# Nanobody recognition of a DUF1292 domain-containing protein

The target was a DUF1292 domain-containing protein from Bacillales.

Target sequence: MNETYRETSGLTEAFGPDLILEDERGHEEHYRVVTEMEIDQQHYAVLRLHGDPDEEAFLFRVVPDGDGFIVEDVEDDDEWERAAEVYRQIVCRH

Starting nanobody, numbered sequentially along the chain: QVQLVESGGGLVQAGGSLRLSCAASGFISNVWRMEWYRQAPGKEREGVALIYGDGHGTRYADSVKGRFTISRDNAKNTVYLQMNSLKPEDTAVYYCNVFSRPSVNPFRDYWGQGTQVTVSA

Predicted structure:
């Protein structure tokens, strides 16, 4: 079940643990990277909003885009559940 | 704003039983799953039992199969852990976890503060 995933740090190493991303309306929101992981060569990250008392989290697919990246919502239920299970396993080990 | 509160822990002799409860202080929507974890001194936190929010059933760690039963009250997102035939190695702080998933984002990963279970020989 967990042989094809690894915890990673690519975003954090490239851009630091604090990211500024635009929401669907173009508004900038400030995030902190909580966990990064690769599953079957696909990159994912779990982020939390700055100033939120660590209650809400966002699970994104991370895709290269030129010199940077974009984030995509994981809308497929099977993909989301697989990524969330990996996140849980990582969080539980720490 | 929502907090999980575990209760039902305590001191019990080996072979005894305890029933843990995990109550939320408010409504939690779109529950994907609820889980009990435990952590003994000097050890990593480990999963004990889980129950899925969509009705796919339950899972248990091998060390507790046949002895522990997880259940839930669907109306209140309350989860229970019935612990029978307790052994000293079950001594740990038991934590409740609820994982809430809306259709896309955000999601919420709620943890309780823990309840101590101590099983004496």
């Amino acid at each position: 079940m967990n042989e094809t995933y690894r915890e990673t740090s690519g975003l954090t190493e490239a851009f630091g643990p604090d990211l500024i991303l635009e929401d669907e309306r173009g508004h900038e929101e400030h995030y902190r990277v909580v966990t990064e992981m690769e599953i079957d060569q696909q990159h994912y990250a779990v982020l939390r909003l700055h100033g939120d008392p660590d209650e809400e989290a966002f699970l994104f697919r991370v895709v290269p885009d030129g010199d940077g990246f974009i984030v995509e919502d994981v809308e497929d239920d099977d993909e989301w559940e697989r990524a969330a299970e990996v996140y849980r396993q990582i969080v539980c080990r720490h | 704003q929502v907090q999980l509160v575990e209760s039902g822990g305590g001191l019990v002799q080996a072979g005894g039983s305890l029933r843990l409860s995990c109550a939320a202080s408010g409504f939690i929507s779109n529950v994907w799953r609820m889980e009990w974890y435990r952590q003994a001194p000097g050890k990593e936190r480990e999963g004990v039992a889980l129950i899925y929010g969509d009705g796919h059933g339950t899972r248990y760690a091998d060390s507790v199969k046949g002895r522990f039963t997880i259940s839930r009250d669907n109306a209140k997102n309350t989860v229970y852990l019935q612990m029978n035939s307790l052994k000293p190695e079950d001594t740990a702080v038991y934590y409740c976890n609820v994982f809430s998933r809306p259709s896309v984002n955000p999601f919420r990963d709620y943890w309780g503060q823990g309840t101590q279970v101590t099983v004496s020989a």

Every structure and effect described here was predicted, and none rests on a binding measurement.

## F107Y

F107Y was predicted to render the binder far less potent than the starting design, which served as the first template. In CDR3, F107 lay among target V46, A57, F58, L59, W80 and Y87, with a backbone hydrogen bond to A57. The mutant could not be placed reliably on the target. This largely hydrophobic site probably had no room or partner for the added hydroxyl.

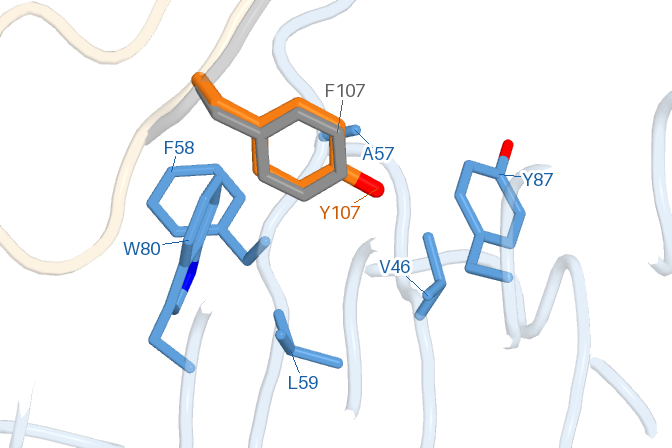
F107Y beside target V46, A57, F58, L59, W80 and Y87, with the old side chain gray, the new one orange and target residues blue. The close-ups each come from a single predicted structure, whose polar contacts are dashed; the description keeps to bonds found in a majority of the models.

## N97S

Predicted target engagement improved with N97S relative to the template. The asparagine, at the base of CDR3, had made no lasting contact, whereas serine formed a hydrogen bond to R88 on a target helix. The shorter side chain apparently put its oxygen in a better position to meet the arginine. This mutant became the template.

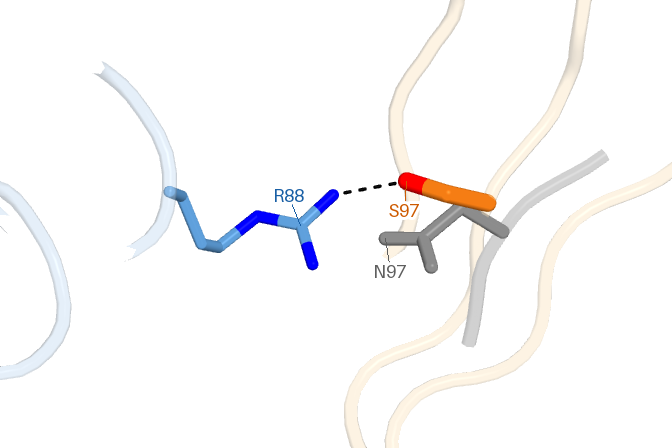
N97S and target R88.

## S97G/R101P

The binder with S97G/R101P was a much weaker predicted hit than the template, and its position on the target was uncertain. Glycine removed the hydroxyl that bonded to target R88. Proline replaced a CDR3 arginine that had formed a salt bridge with target D77 and rested against W80, and it also constrained the backbone. Either mutation could have been responsible.

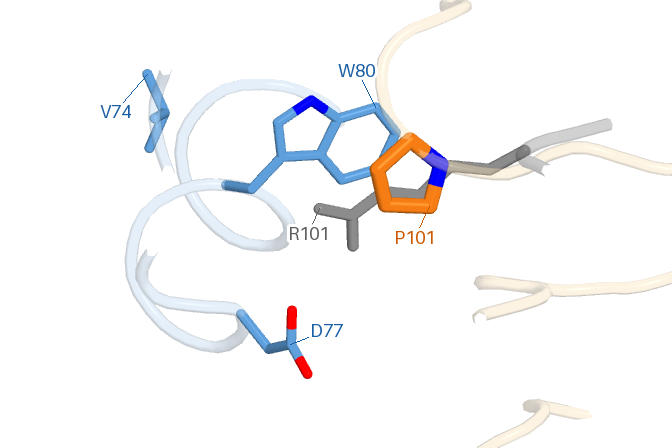
R101P with target V74, D77 and W80.

## Y52R/S97N

Predicted binding after Y52R/S97N was worse than that of the template. In CDR2, R52 formed a salt bridge with target E81, where tyrosine had made no steady contact. The restored N97, however, only grazed target R88, and binder D109 lost its salt bridge to target R48. Since asparagine had already fared worse than serine at 97, the reversion might explain the decline, leaving the value of R52 unresolved.

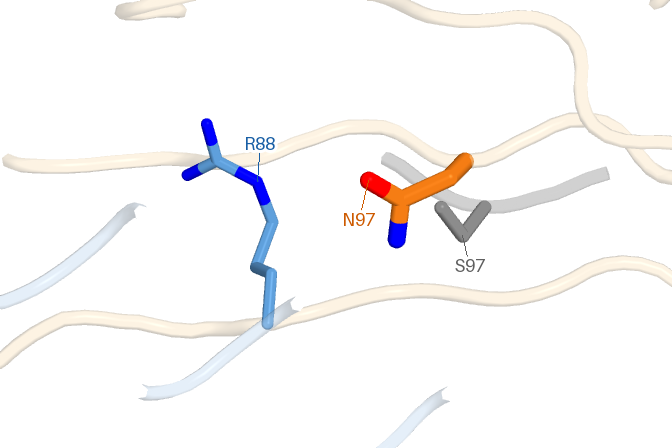
S97N and target R88.

## F99N

F99N was expected to leave the binder far less potent than the template. The CDR3 phenylalanine had covered a helical patch formed by target W80, A84, Y87 and R88, and with asparagine no dependable binding mode emerged. A small amide, which is costly to remove from water, was probably a poor substitute for a hydrophobic group here.

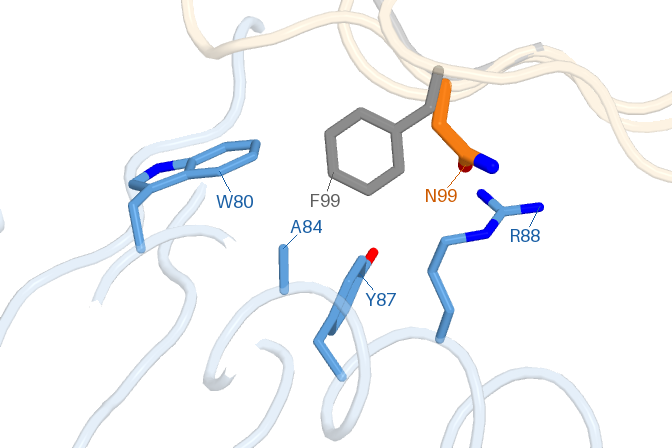
F99N, laid onto the earlier design's pose, with target W80, A84, Y87 and R88.

## D109A

The modelled effect of D109A on target engagement was about neutral, and the template was kept. Alanine gave up the CDR3 aspartate's salt bridge to target R48 and hydrogen bond to Y87. Binder S97 also lost its bond to target R88, and binder F99 its contact with target W80. In exchange, A109 formed a backbone hydrogen bond with target E55, and binder Y110 settled against that same residue. These gains may have offset the losses.

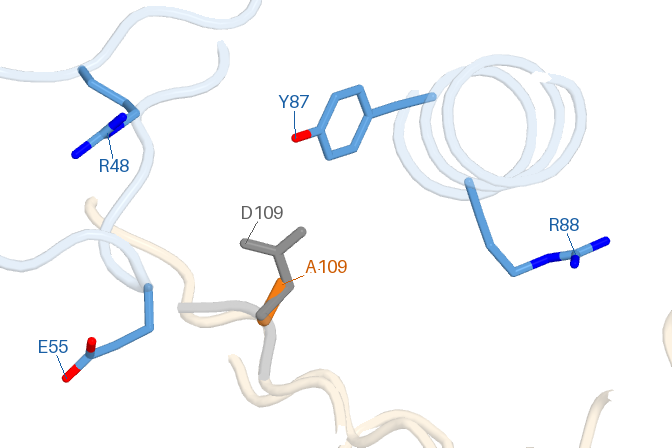
D109A with target R48, E55, Y87 and R88.

## N105D/D109F

The N105D/D109F mutant was a far weaker predicted hit than the template, with no trustworthy placement. In CDR3, N105 had touched target F58 and hydrogen-bonded to D73 and the L59 backbone. Aspartate lacks the amide's hydrogen-bond donor and would bring negative charge near target D73. Phenylalanine at 109 removed polar contacts that alanine had shown to be dispensable, but also added bulk, so blame could not be assigned to either mutation.

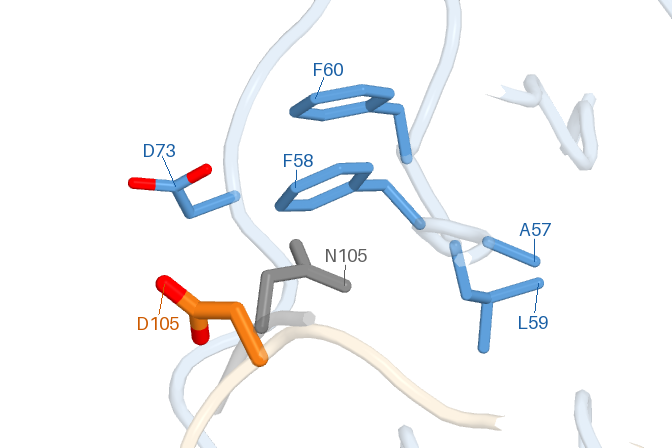
N105D with target A57, F58, L59, F60 and D73.

## E46Q

Computed binding after E46Q was on par with that of the template. This framework position made only glancing contact with target C92, whether it held glutamate or glutamine. Its charge seemed to matter little at the edge of the interface, and the mutation was not carried forward.

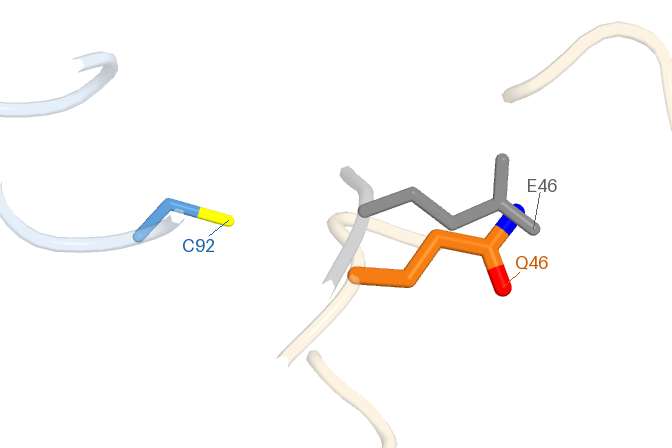
E46Q and target C92.

## F99P

F99P was predicted to make the binder much less potent than the template, and no convincing complex was obtained. Proline removed the aromatic ring that had lain against target W80, A84, Y87 and R88. Although nonpolar, it has little reach and no backbone NH, so it may have both uncovered the patch and distorted the base of CDR3.

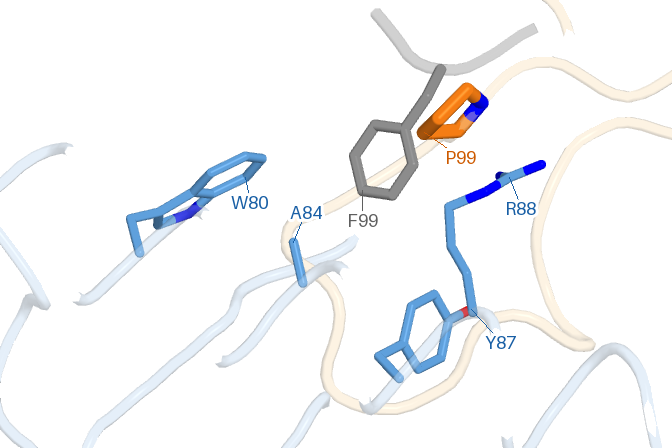
F99P, laid onto the earlier design's pose, with target W80, A84, Y87 and R88.

## F107L

With F107L, predicted target engagement fell sharply relative to the template, and the binder's placement became unreliable. Leucine kept the hydrophobic character of the residue held between the target's strands (V46, A57, F58, L59) and helices (W80, Y87), but was smaller and not flat. Together with the tyrosine mutant, this suggested a site closely matched to an unsubstituted phenyl ring.

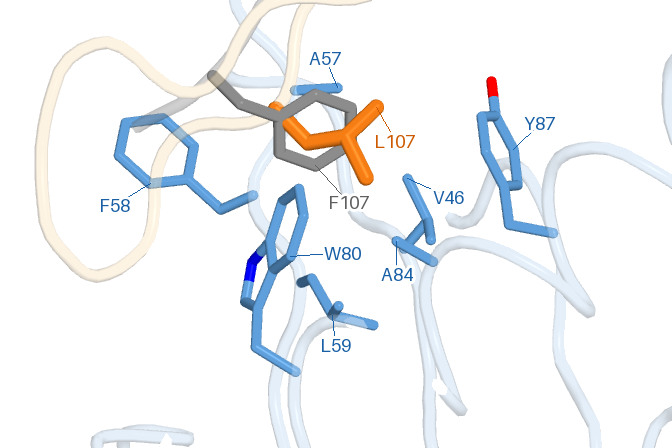
F107L with target V46, A57, F58, L59, W80, A84 and Y87.

## L50S

The binder with L50S was a weaker predicted hit than the template. The CDR2 leucine had touched target M1, while serine made no persistent contact, and binder F99 lost its contact with target Y87. Because chain ends are often mobile, the M1 contact was an uncertain explanation; leucine may also have supported neighboring binder side chains.

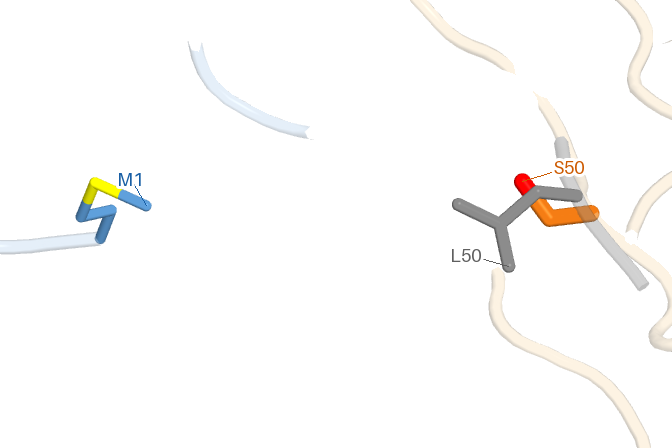
L50S and target M1.

## S29D/G47P

Predicted binding after S29D/G47P was better than that of the template, and both mutations were carried forward. Position 29 in CDR1 had no steady target contact before or after, and framework position 47 still only brushed target C92. The gains appeared in CDR3: R101 hydrogen-bonded to the backbone of target V74, D109 formed a backbone hydrogen bond with target E55, and Y110 lay against E55. The effect was presumably indirect, and neither mutation could be credited alone.

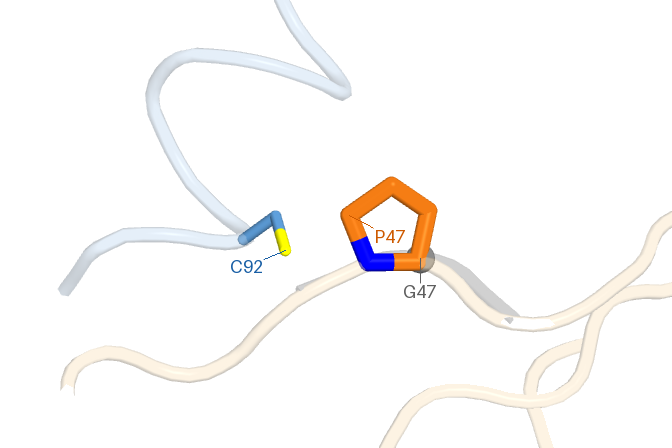
G47P and target C92.

## F99D/R101S

F99D/R101S was expected to render the binder far less potent than the new template, and the mutant found no well-defined position. Aspartate put a charge where F99 had met target W80, A84 and R88. Serine was too short to reproduce R101's contacts with target D77, W80 and the V74 backbone. Both changes were plausible causes, and the nearby positive charge of target R88 did not rescue the combination.

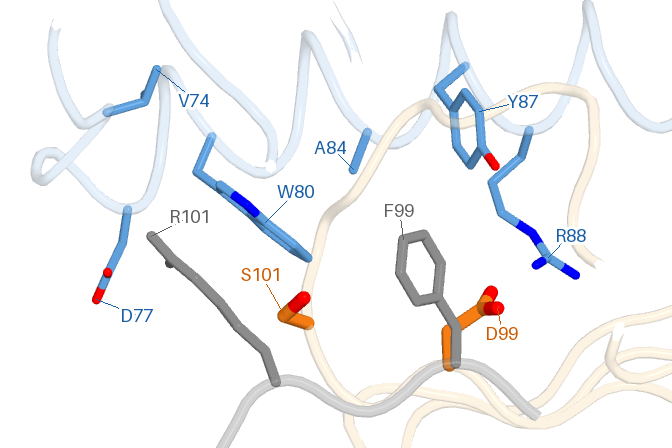
F99D/R101S, laid onto the earlier design's pose, with target V74, D77, W80, A84, Y87 and R88.

## P106R

Modelled target engagement was greatly reduced by P106R relative to the template. The arginine kept the CDR3 proline's contacts with target E56 and F58 and added a salt bridge to E56. Around it, however, the loop's contacts shifted: binder V104 left target D73, binder R108 left target E55, and binder N105 altered its bonding to target L59 and touched F60. Proline's rigidity was probably worth more than the new charge pair.

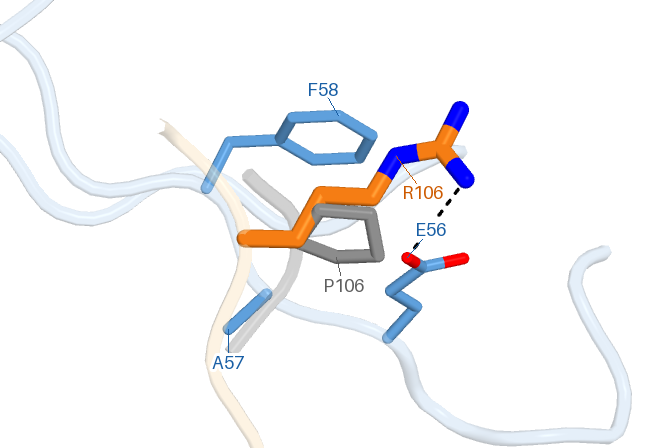
P106R with target E56, A57 and F58.

## R101K

The R101K mutant was a weaker predicted hit than the template. Lysine preserved the salt bridge to target D77 and the contact with W80, but not the hydrogen bond to the V74 backbone. Binder D109 also lost its backbone bond to target E55. Positive charge thus seemed only part of the requirement, since arginine's broad guanidinium group can donate hydrogen bonds to more widely spaced partners.

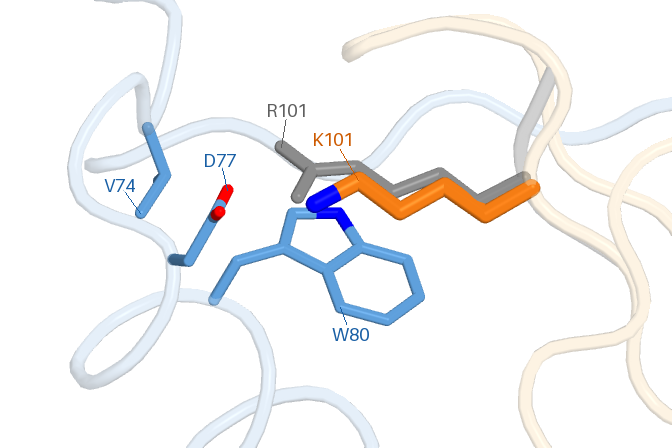
R101K with target V74, D77 and W80.

## R101Y

Computed binding after R101Y was far worse than that of the template. Tyrosine stayed against target W80 and gained a hydrogen bond to E81, but gave up the links to D77 and V74. Among other rearrangements, binder W32, R45 and V104 lost contact with target W80, C92 and D73, respectively. The steeper fall than with lysine suggested that a neutral ring could not replace a cation beside this acidic part of the target.

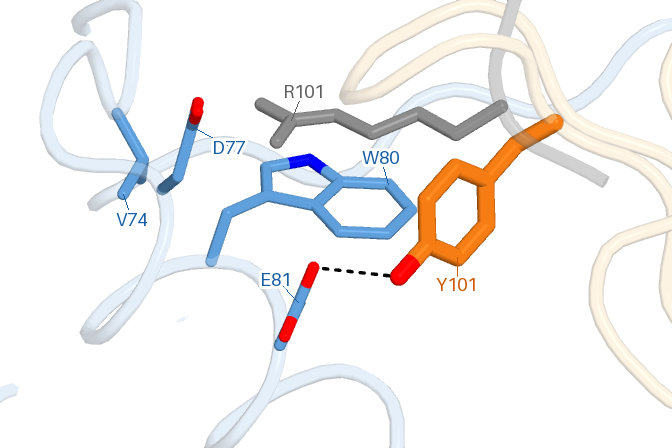
R101Y with target V74, D77, W80 and E81.

## F99I

F99I was predicted to make the binder more potent than the template, and the mutant took its place. Isoleucine kept the contact with target R88 but not those with W80 and A84, while binder framework R45 gained a hydrogen bond to the backbone of target V91. The contacts did not fully explain the gain. Unlike asparagine, aspartate or proline, isoleucine is both hydrophobic and well suited to an extended backbone, and its smaller size may have let the binder seat better.

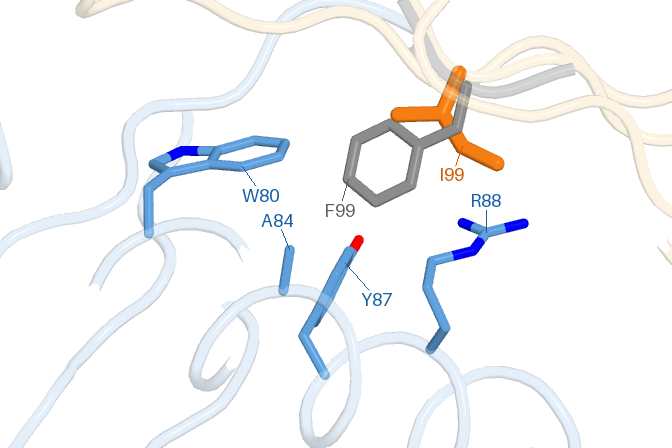
F99I with target W80, A84, Y87 and R88.

## S97E/D109K

Predicted target engagement dropped steeply with S97E/D109K relative to the template. Glutamate lost serine's hydrogen bond to target R88 and formed no stable salt bridge in its place. Lysine only skimmed target V91, abandoning D109's salt bridges to target R48 and R88 and hydrogen bonds to E55 and Y87. Binder R45 lost its bonds to the target's V91 and C92 backbone, and binder I99 left target R88. Repulsion between lysine and the target arginines was plausible, though the mutations were not tested separately.

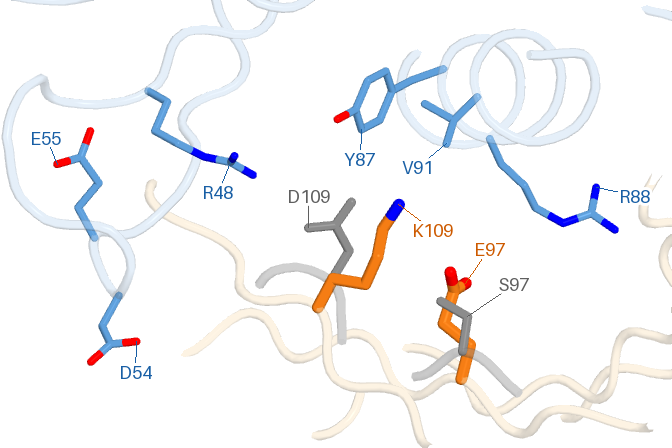
S97E/D109K with target R48, D54, E55, Y87, R88 and V91.

## P106L

The binder with P106L was a much weaker predicted hit than the template. Leucine still touched target E56 and F58, and binder R108 gained contacts with target D54. However, binder R101, V104 and N105 lost their contacts with target V74, D73 and F58, respectively. That a hydrophobic and a charged replacement both disturbed neighboring residues supported a role for proline in shaping the loop.

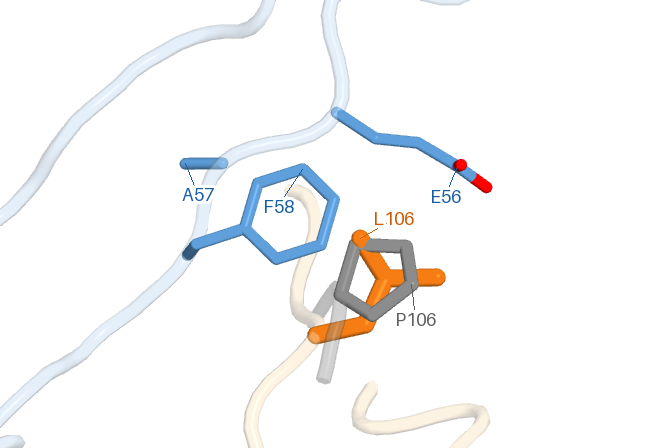
P106L with target E56, A57 and F58.

## The final design and the target's preferences

The best design overall carried S29D/G47P/N97S/F99I. Its predicted binding was far better than that of the starting nanobody, and its interface was modelled with confidence.

Final sequence: QVQLVESGGGLVQAGGSLRLSCAASGFIDNVWRMEWYRQAPGKEREPVALIYGDGHGTRYADSVKGRFTISRDNAKNTVYLQMNSLKPEDTAVYYCSVISRPSVNPFRDYWGQGTQVTVSA

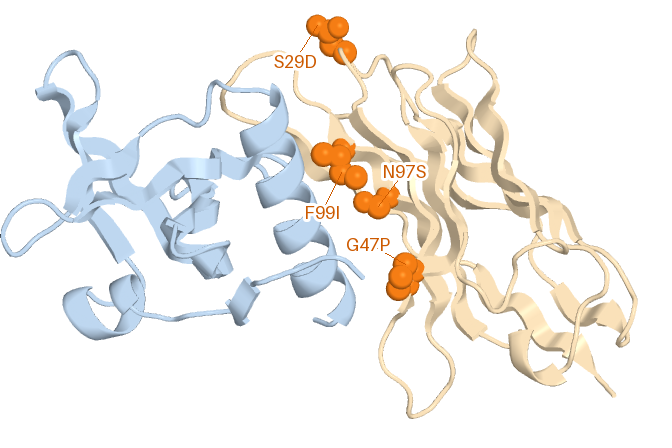
The whole final complex, with the target pale blue, the binder pale orange and side chains differing from the start shown as orange spheres.

The predictions favored an interface carried mainly by CDR3. They called for phenylalanine at binder position 107, between the target's strands and helices, and for proline at 106, against target E56 and F58. Arginine was preferred at 101, where it joined target D77, W80 and the V74 backbone. Beside target R88, the favored pair was a small hydrogen-bonding serine at 97 and a compact hydrophobic isoleucine at 99.

Binder N105 and D109 supplied further polar contacts, although N105 was never changed alone and D109 tolerated alanine. Outside CDR3, leucine was preferred to serine at 50, and D29 and P47 were supported only as a pair. Binder W32 against target W80, and the salt bridges from binder R33 and E35 to target E85 and R88, were present in both the starting and final designs but went untested.

The predictions argued against even conservative changes at 101 and 107, against replacing P106, and against a polar residue or proline at 99. More tentatively, they disfavored negative charge at 105 and positive charge at 109. They also gave little reason to pursue a new salt bridge at the expense of the loop's shape or its existing contacts.